Target, a DUF4288 domain-containing protein from Flavobacterium (possibly one domain of it): MEYTIVNRQINISDKKYWILSGELNNYTIKQLNQTISDMEDVFNGKYPSSSFYGEVVFCVEYDKSKAKIEYYSEYVSEEPTLDIYNMLKDFRDKLIKYESEQNI

Starting antibody Fv, heavy and light variable domains: VH: QVQLVQSGAEVKKPGSSVKVSCKASGGNFRLSVISWVRQAPGQGLEWMGGILVFFDLTNYAQKFQGRVTITADESTSTAYMELSSLRSEDTAVYYCARLRRYGAHSLLLAVWGQGTMVTVSS VL: QSVLTQPPSVSGAPGQRVTISCTGGNSNILGRNYVHWYQQLPGAAPKLLIYGNSKRASGVPDRFSGSQSGTSASLAITGLQADDEADYYCQSYEYSLRTFFFGGGTQLTVL

Modelled complex:
Amino acid sequence: MEYTIVNRQINISDKKYWILSGELNNYTIKQLNQTISDMEDVFNGKYPSSSFYGEVVFCVEYDKSKAKIEYYSEYVSEEPTLDIYNMLKDFRDKLIKYESEQNI
Amino acid sequence: QVQLVQSGAEVKKPGSSVKVSCKASGGNFRLSVISWVRQAPGQGLEWMGGILVFFDLTNYAQKFQGRVTITADESTSTAYMELSSLRSEDTAVYYCARLRRYGAHSLLLAVWGQGTMVTVSS
Amino acid sequence: QSVLTQPPSVSGAPGQRVTISCTGGNSNILGRNYVHWYQQLPGAAPKLLIYGNSKRASGVPDRFSGSQSGTSASLAITGLQADDEADYYCQSYEYSLRTFFFGGGTQLTVL
Repeated sequence: MEYTIVNRQINISDKKYWILSGELNNYTIKQLNQTISDMEDVFNGKYPSSSFYGEVVFCVEYDKSKAKIEYYSEYVSEEPTLDIYNMLKDFRDKLIKYESEQNI
Repeated sequence: QVQLVQSGAEVKKPGSSVKVSCKASGGNFRLSVISWVRQAPGQGLEWMGGILVFFDLTNYAQKFQGRVTITADESTSTAYMELSSLRSEDTAVYYCARLRRYGAHSLLLAVWGQGTMVTVSS
Repeated sequence: QSVLTQPPSVSGAPGQRVTISCTGGNSNILGRNYVHWYQQLPGAAPKLLIYGNSKRASGVPDRFSGSQSGTSASLAITGLQADDEADYYCQSYEYSLRTFFFGGGTQLTVL
């Protein structure tokens, strides 16, 4: 999954994921931290699976290995959970850096 | 802030079709789901279907499958619901609404249009 | 008959408390899913009132509250006012059916 993070916005290159990236841009650092923590709990075996979702359209349901992406309850695609996790960490870390540079 | 404004009341003959429009302002129309709900006089709410605008992805209630067509036009920020083979039982107020998610598998209708009365009479 | 069952009517005097129930019968739909509530004033479109069982929509006063227990949900209204006279609907979404379910509605009369 190819993406860029510029000026507090994540853009996923593949058009099928543009709603996912569009709604992720509304996430706060607090929401990203909670989502990342929930994913770590699944990797560590505290829960067999979990999910995160946007305000309107997207839902991602995942276990240790695979993340299922849905829009409006319709299957879109499946990605490695680790790839989603690494993308969210990268986005969170860049937002923290951006806010520290803007003294926010 | 999302607002939904619907087309005006219509009177139709049995066997014909009606097409109701729903113009959105505010928010991101492209990333929205516009749902349609009807209400016969003195009756409850009945979900008909919805469209995810960006992908033209439709989902229809089983009762209306084959008679309802939901479309959207991004250039005008307008969704449409067309109901064919009209019968007197289709006399109702037709609402559009913007969907919101609360929870992984929970959907709700956050913003509603004002409604469009459709009367089917011979 | 709808999957979600509500009493057809309830009434109360100004200043009193009323409750409106919403049950899924034997389906356990409300034990597995959030319930949302809508208010429909006479001649108006429905308006989101309560979502996620108990969260108030923007601008909804705290005398409106929602709860969920077992296979049922409840909307409570305290300090009844004449302007509360409306129809109230519960709603849930069944993911496996990709379908919205509305209760049959409850007409609230303020005497």

The site combines a helical patch around target W18 and I19, strands and a loop spanning target Y53 to E61, and a strand-loop-strand segment from target K68 to V76. Heavy-chain CDR-H1 and CDR-H2 cover the helix, CDR-H3 lies along target Y53 to E61, and all three meet the loop residue Y72. Light-chain CDR-L3 reaches target E70, S73 and E74.

Antibody residues are numbered sequentially along each chain. All structures here are computed, so every effect on binding is a prediction and not a measurement. Each variant is built on and compared with the working design, the best one up to that point.

Heavy-chain V33T + G50I lowers predicted affinity. T33 keeps valine's contact with target Y72, and I50 presses against a ring that glycine only grazed. However, heavy-chain L52 loses target V57, N59 loses target Y72, and R101 loses its hydrogen bond to the target F58 backbone. Added bulk may displace these neighbours, although the polar threonine could also contribute.

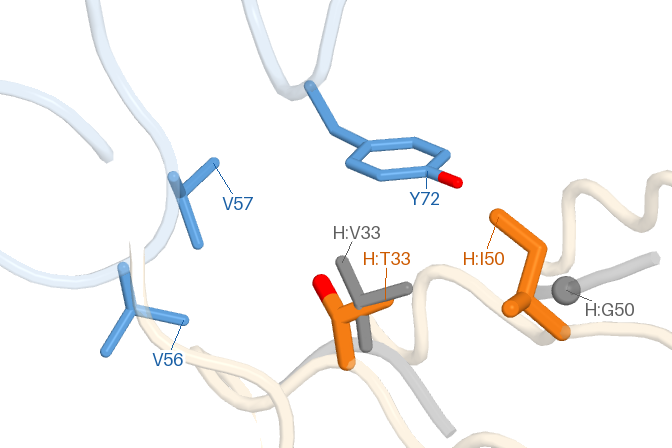
Heavy-chain V33T + G50I beside target V56, V57 and Y72, with old side chains in gray, new ones in orange and target residues in blue. Here and below, any dashes link polar atoms that lie close in one sampled model; the discussion ignores those that don't recur across predictions.

With heavy-chain L31I + V33L, the modelled interaction becomes much weaker. In the working design, L31 rests on target I19 and V33 on target Y72, but the variant cannot be placed reliably. Both mutations preserve hydrophobicity, which suggests that shape or size matters at one or both positions.

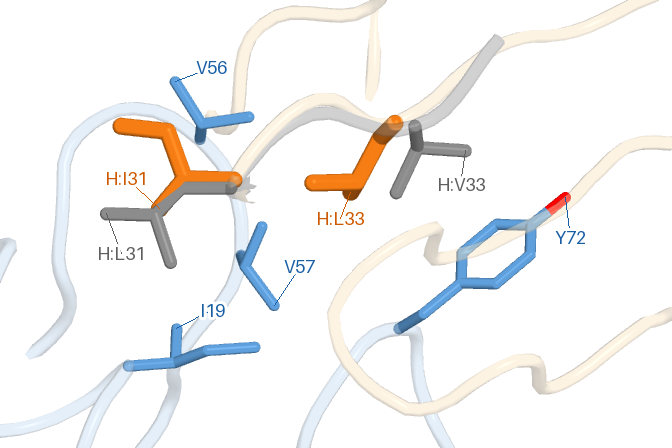
Heavy-chain L31I + V33L, superimposed on the working design's pose, with target I19, V56, V57 and Y72.

Combining heavy-chain L99G with light-chain Y95Q makes predicted affinity fall sharply. Glycine removes the CDR-H3 side chain that lay against target Y72. Glutamine replaces a ring that covered target E70 and S73 and hydrogen-bonded to E70. No dependable complex emerges, and either loss could be responsible.

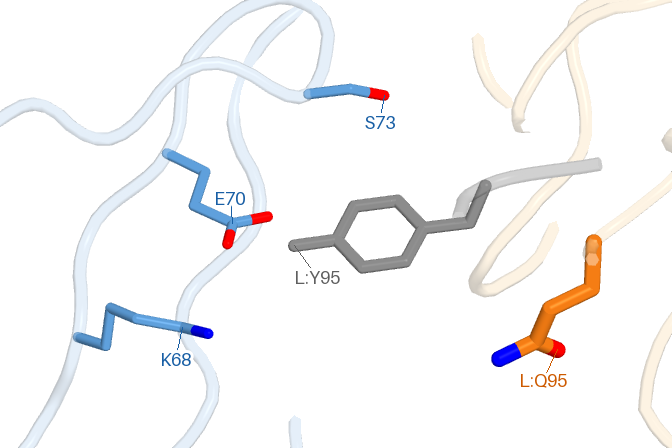
Light-chain Y95Q, superimposed on the working design's pose, near target K68, E70 and S73.

Light-chain Y95R leaves predicted affinity essentially unchanged. Arginine trades the tyrosine's packing and hydrogen bond for salt bridges to target E61 and E70, while heavy-chain G103 loses its backbone hydrogen bond to target Y53. A positive charge suits these acidic residues, but the gains and losses appear to cancel. The working design retains tyrosine.

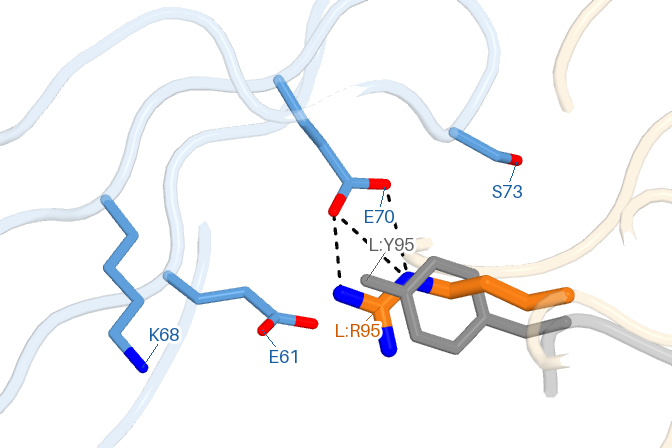
Light-chain Y95R among target E61, K68, E70 and S73.

For heavy-chain V33N + light-chain Y95A, the modelled interaction is far weaker. Asparagine puts a polar amide where valine met target Y72, and alanine is too short to reproduce the tyrosine's bond to target E70. The binding geometry becomes uncertain, so neither effect can be traced directly.

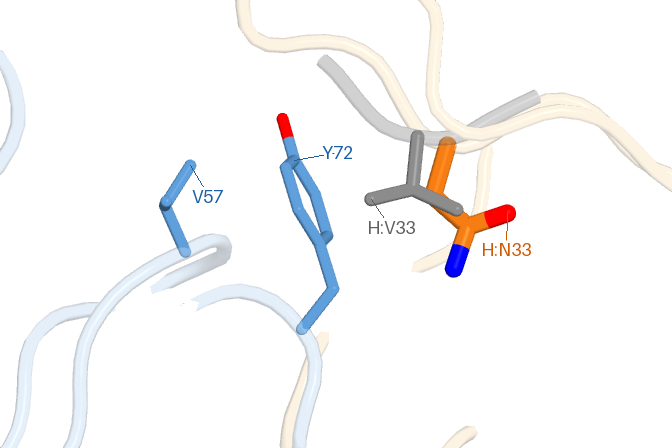
Heavy-chain V33N beside target V57 and Y72.

Heavy-chain L99Y weakens the modelled interaction. Tyrosine still lies against target Y72 and adds a hydrogen bond to it, but heavy-chain H105 no longer nestles against target E61. The larger ring may disturb CDR-H3 by more than the new bond repays.

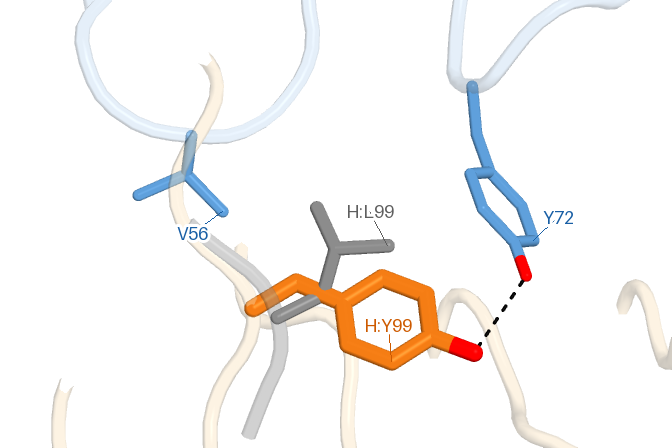
Heavy-chain L99Y with target V56 and Y72.

On introducing heavy-chain V33L + R101K, predicted affinity drops steeply. In the working design, R101 lies across target Y53 and V56, pairs its backbone with that of E55, and hydrogen-bonds to the backbone of V57 and F58. Lysine keeps the charge but lacks the broad guanidinium group that can bridge such acceptors. The variant has no well-defined placement, and since V33L also appears in an earlier large decline, the lysine's share is unknown.

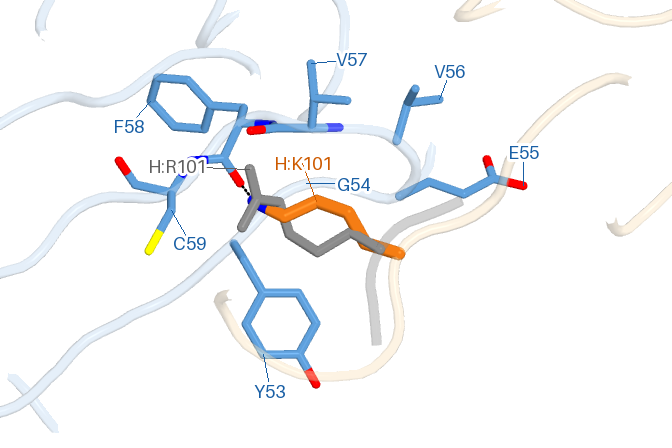
Heavy-chain R101K alongside target Y53, G54, E55, V56, V57, F58 and C59.

Heavy-chain L57Y + G103I reduces predicted affinity. Where leucine met only target E74, Y57 hydrogen-bonds to it and also reaches Y72. I103, however, gives up glycine's backbone hydrogen bond to target Y53. Heavy-chain R30, R101 and A104 gain contacts with target W18, G54 and Y53, respectively, while H105 loses packing against E61 and L107 against Y72. This pattern suggests that CDR-H3 shifts, possibly masking a benefit at position 57.

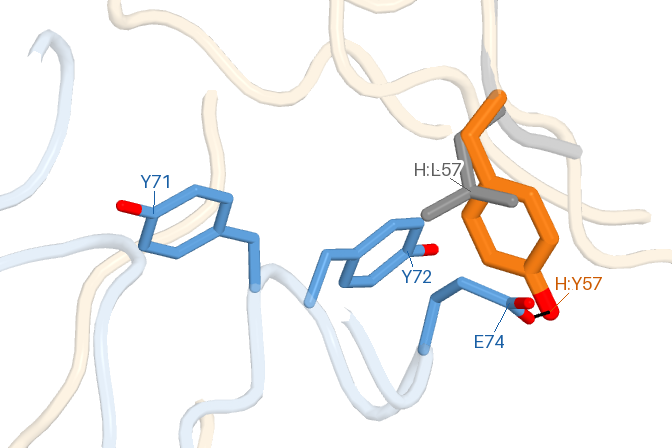
Heavy-chain L57Y beside target Y71, Y72 and E74.

The modelled interaction of heavy-chain R98Y + H105R is weaker. Position 98 only skims target V56 with either side chain. R105 replaces histidine's hydrogen bond and packing at target E61 with a salt bridge, and light-chain Y93 gains packing against target S73. The contacts offer no clear cause, though losing the histidine's fit or a structural role of R98 is plausible.

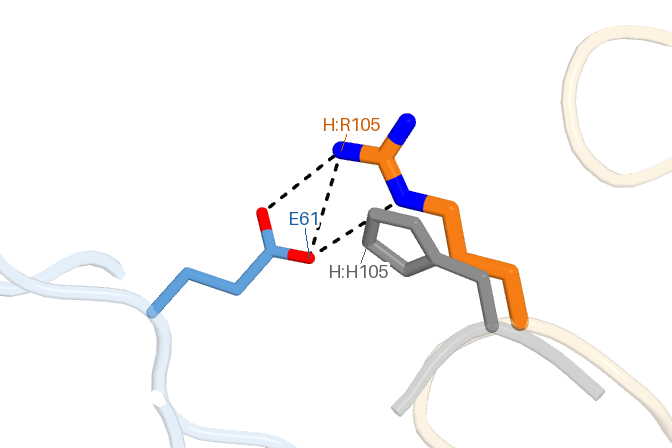
Heavy-chain H105R and target E61.

Heavy-chain F54L + R100K produces no appreciable change in predicted affinity. Leucine covers target W18 and I19 as phenylalanine did, and K100 settles against target E55, which arginine scarcely reached. An aromatic ring thus seems dispensable at position 54, at least in this pairing. Neither mutation is kept.

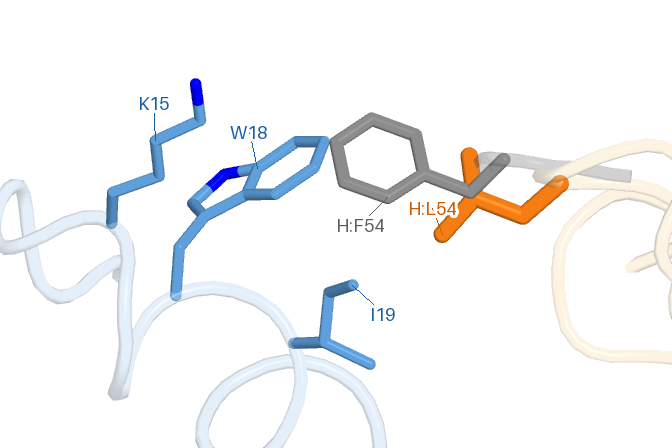
Heavy-chain F54L near target K15, W18 and I19.

With heavy-chain R30G, predicted affinity rises. This CDR-H1 arginine only brushed target W18, and glycine makes no stable contact, so the contacts do not account for the gain. Removing a long, charged side chain may let the loop sit more easily beside the helix. R30G enters the working design.

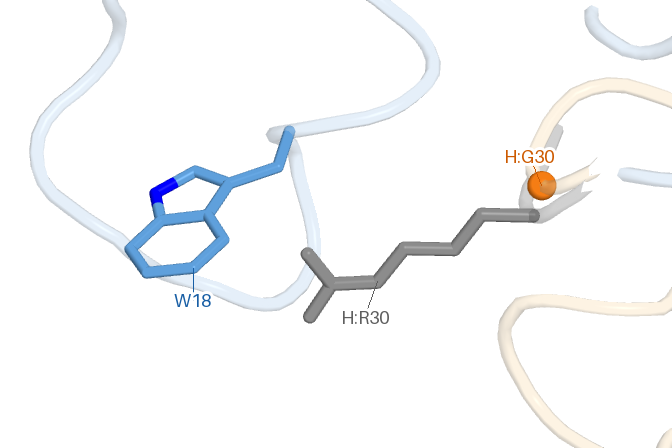
Heavy-chain R30G next to target W18.

Heavy-chain S35G + G103P greatly weakens the modelled interaction. S35 had no persistent target contact, whereas G103 hydrogen-bonded to target Y53 through its backbone. Proline lacks an amide hydrogen and restricts the backbone, so it may disrupt this part of CDR-H3. Loss of internal support from S35 is also possible, and the modelled complex is too uncertain to decide.

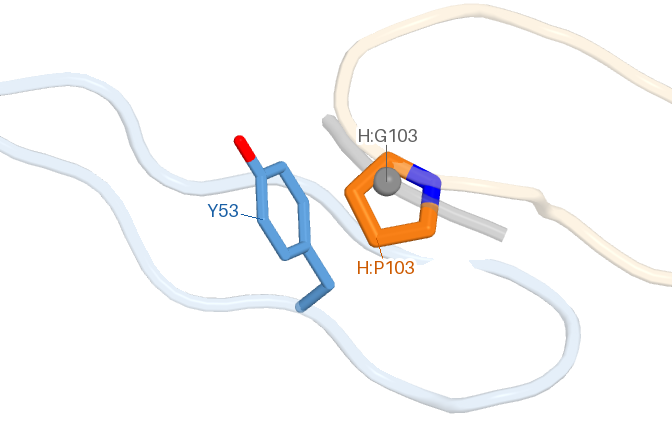
Heavy-chain G103P beside target Y53.

Predicted affinity for heavy-chain V33D + Y102S is much lower. Aspartate brings a charge to valine's nonpolar contact with target Y72, where desolvation would probably be costly. Serine removes a ring that had only marginal contact with target Y53 but might support CDR-H3. The variant adopts no convincing orientation on the target.

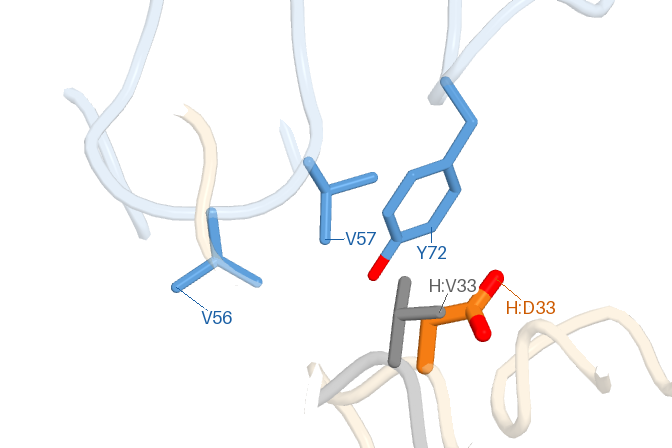
Heavy-chain V33D with target V56, V57 and Y72.

Heavy-chain F54Y leaves the modelled interaction about as strong as before. The ring still rests on target W18 and I19, and its hydroxyl finds no hydrogen-bond partner on the target. The working design stays as it is.

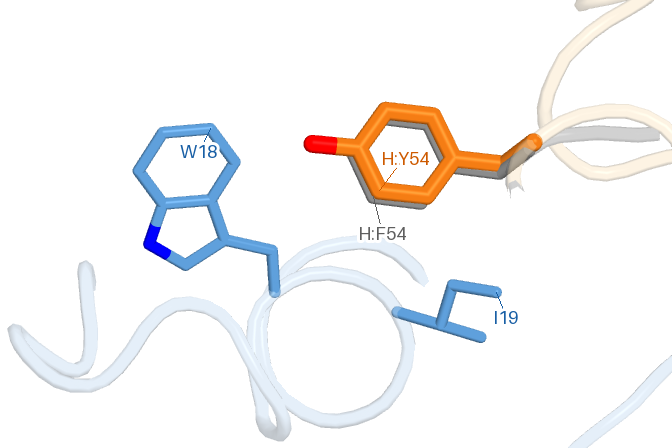
Heavy-chain F54Y against target W18 and I19.

Heavy-chain V53T + F54Y strengthens the modelled interaction. Neither valine nor threonine at position 53 holds a target contact, and Y54 keeps the contacts of phenylalanine. Heavy-chain L31, however, now extends to target W18 and E23. Since F54Y alone is neutral, the gain points to V53T or to the combination, perhaps through better seating of the loops on the helix. Both mutations are carried forward.

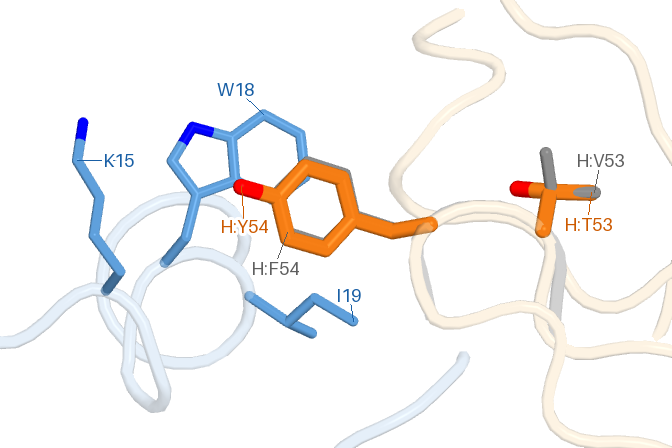
Heavy-chain V53T + F54Y with target K15, W18 and I19.

Pairing heavy-chain L57W with light-chain G31K raises predicted affinity. Leucine touched only target E74, whereas the broad indole spans target Y71, E74 and V76. Light-chain position 31, in CDR-L1, makes no lasting contact before or after. The wider packing is a plausible explanation, but a longer-range attraction between lysine and this acidic target cannot be excluded. Both join the working design.

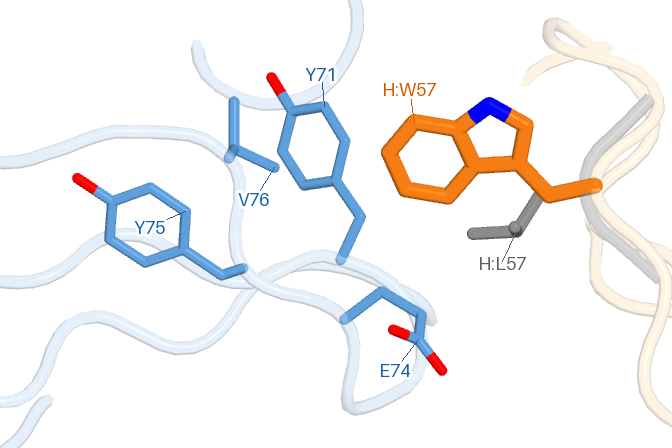
Heavy-chain L57W beside target Y71, E74, Y75 and V76.

With heavy-chain G30Y + L99S, predicted affinity falls a long way. Tyrosine restores bulk where glycine lay at the fringe of target W18 and I19, and serine removes leucine's hydrophobic surface from target Y72. No trustworthy binding mode is found. Crowding and lost packing both fit earlier results at these positions, but they are not separated here.

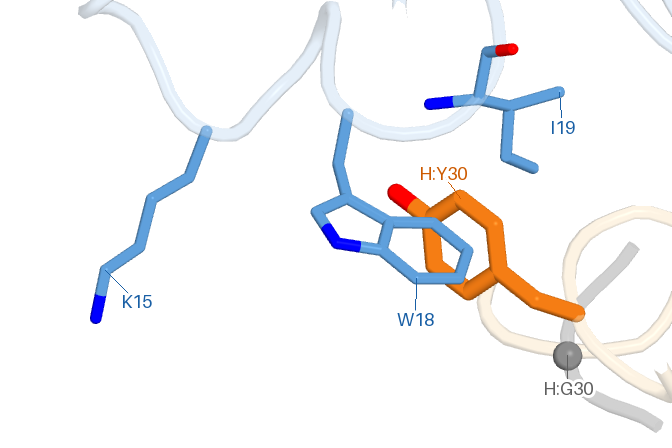
Heavy-chain G30Y, superimposed on the working design's pose, near target K15, W18 and I19.

The best design overall carries heavy-chain R30G + V53T + F54Y + L57W and light-chain G31K. Its predicted affinity is far higher than that of the starting antibody, and its interface is modelled with confidence.

Final sequence: VH: QVQLVQSGAEVKKPGSSVKVSCKASGGNFGLSVISWVRQAPGQGLEWMGGILTYFDWTNYAQKFQGRVTITADESTSTAYMELSSLRSEDTAVYYCARLRRYGAHSLLLAVWGQGTMVTVSS VL: QSVLTQPPSVSGAPGQRVTISCTGGNSNILKRNYVHWYQQLPGAAPKLLIYGNSKRASGVPDRFSGSQSGTSASLAITGLQADDEADYYCQSYEYSLRTFFFGGGTQLTVL

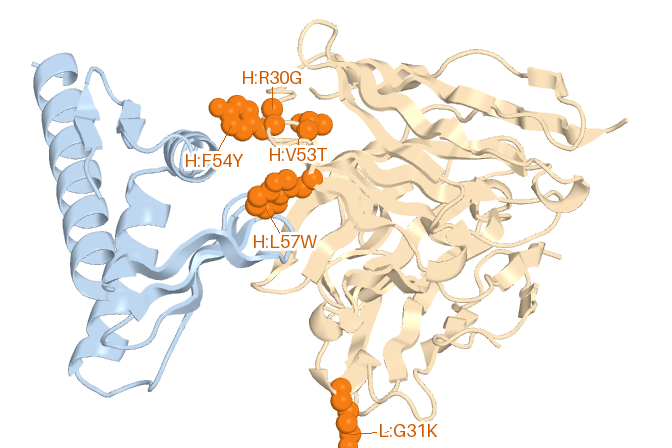
The whole final complex, with the target in pale blue, the antibody in pale orange and side chains that differ from the start as orange spheres.

The predictions favor a close-fitting, mainly aliphatic surround for target Y72, formed by heavy-chain V33, L52, L99 and L107 together with N59. Every variant altering V33 or L99 is predicted to bind more weakly, although only L99Y is tested alone. Larger, polar or truncated replacements there are best avoided.

At the target helix, the models favor leucine at heavy-chain 31, phenylalanine at 55 and a hydrophobic side chain at 54, where leucine, phenylalanine and tyrosine all appear acceptable. Glycine is preferred at heavy-chain 30, and threonine at 53 helps alongside Y54. Target Y71, E74 and V76 offer room for a large aromatic at heavy-chain 57, with tryptophan favored in combination with light-chain K31.

The polar contacts retained in the best model are those of heavy-chain R101 with the backbone of target E55, V57 and F58, heavy-chain G103 with target Y53, and heavy-chain H105 with target E61. Light-chain Y93 and R98 hold target S73, and R98 also pairs with E74. Target E70 accepts tyrosine or arginine at light-chain 95. The predictions argue against bulky or rigid residues at heavy-chain 103, and against adding a hydrogen bond or salt bridge at the expense of the existing fit.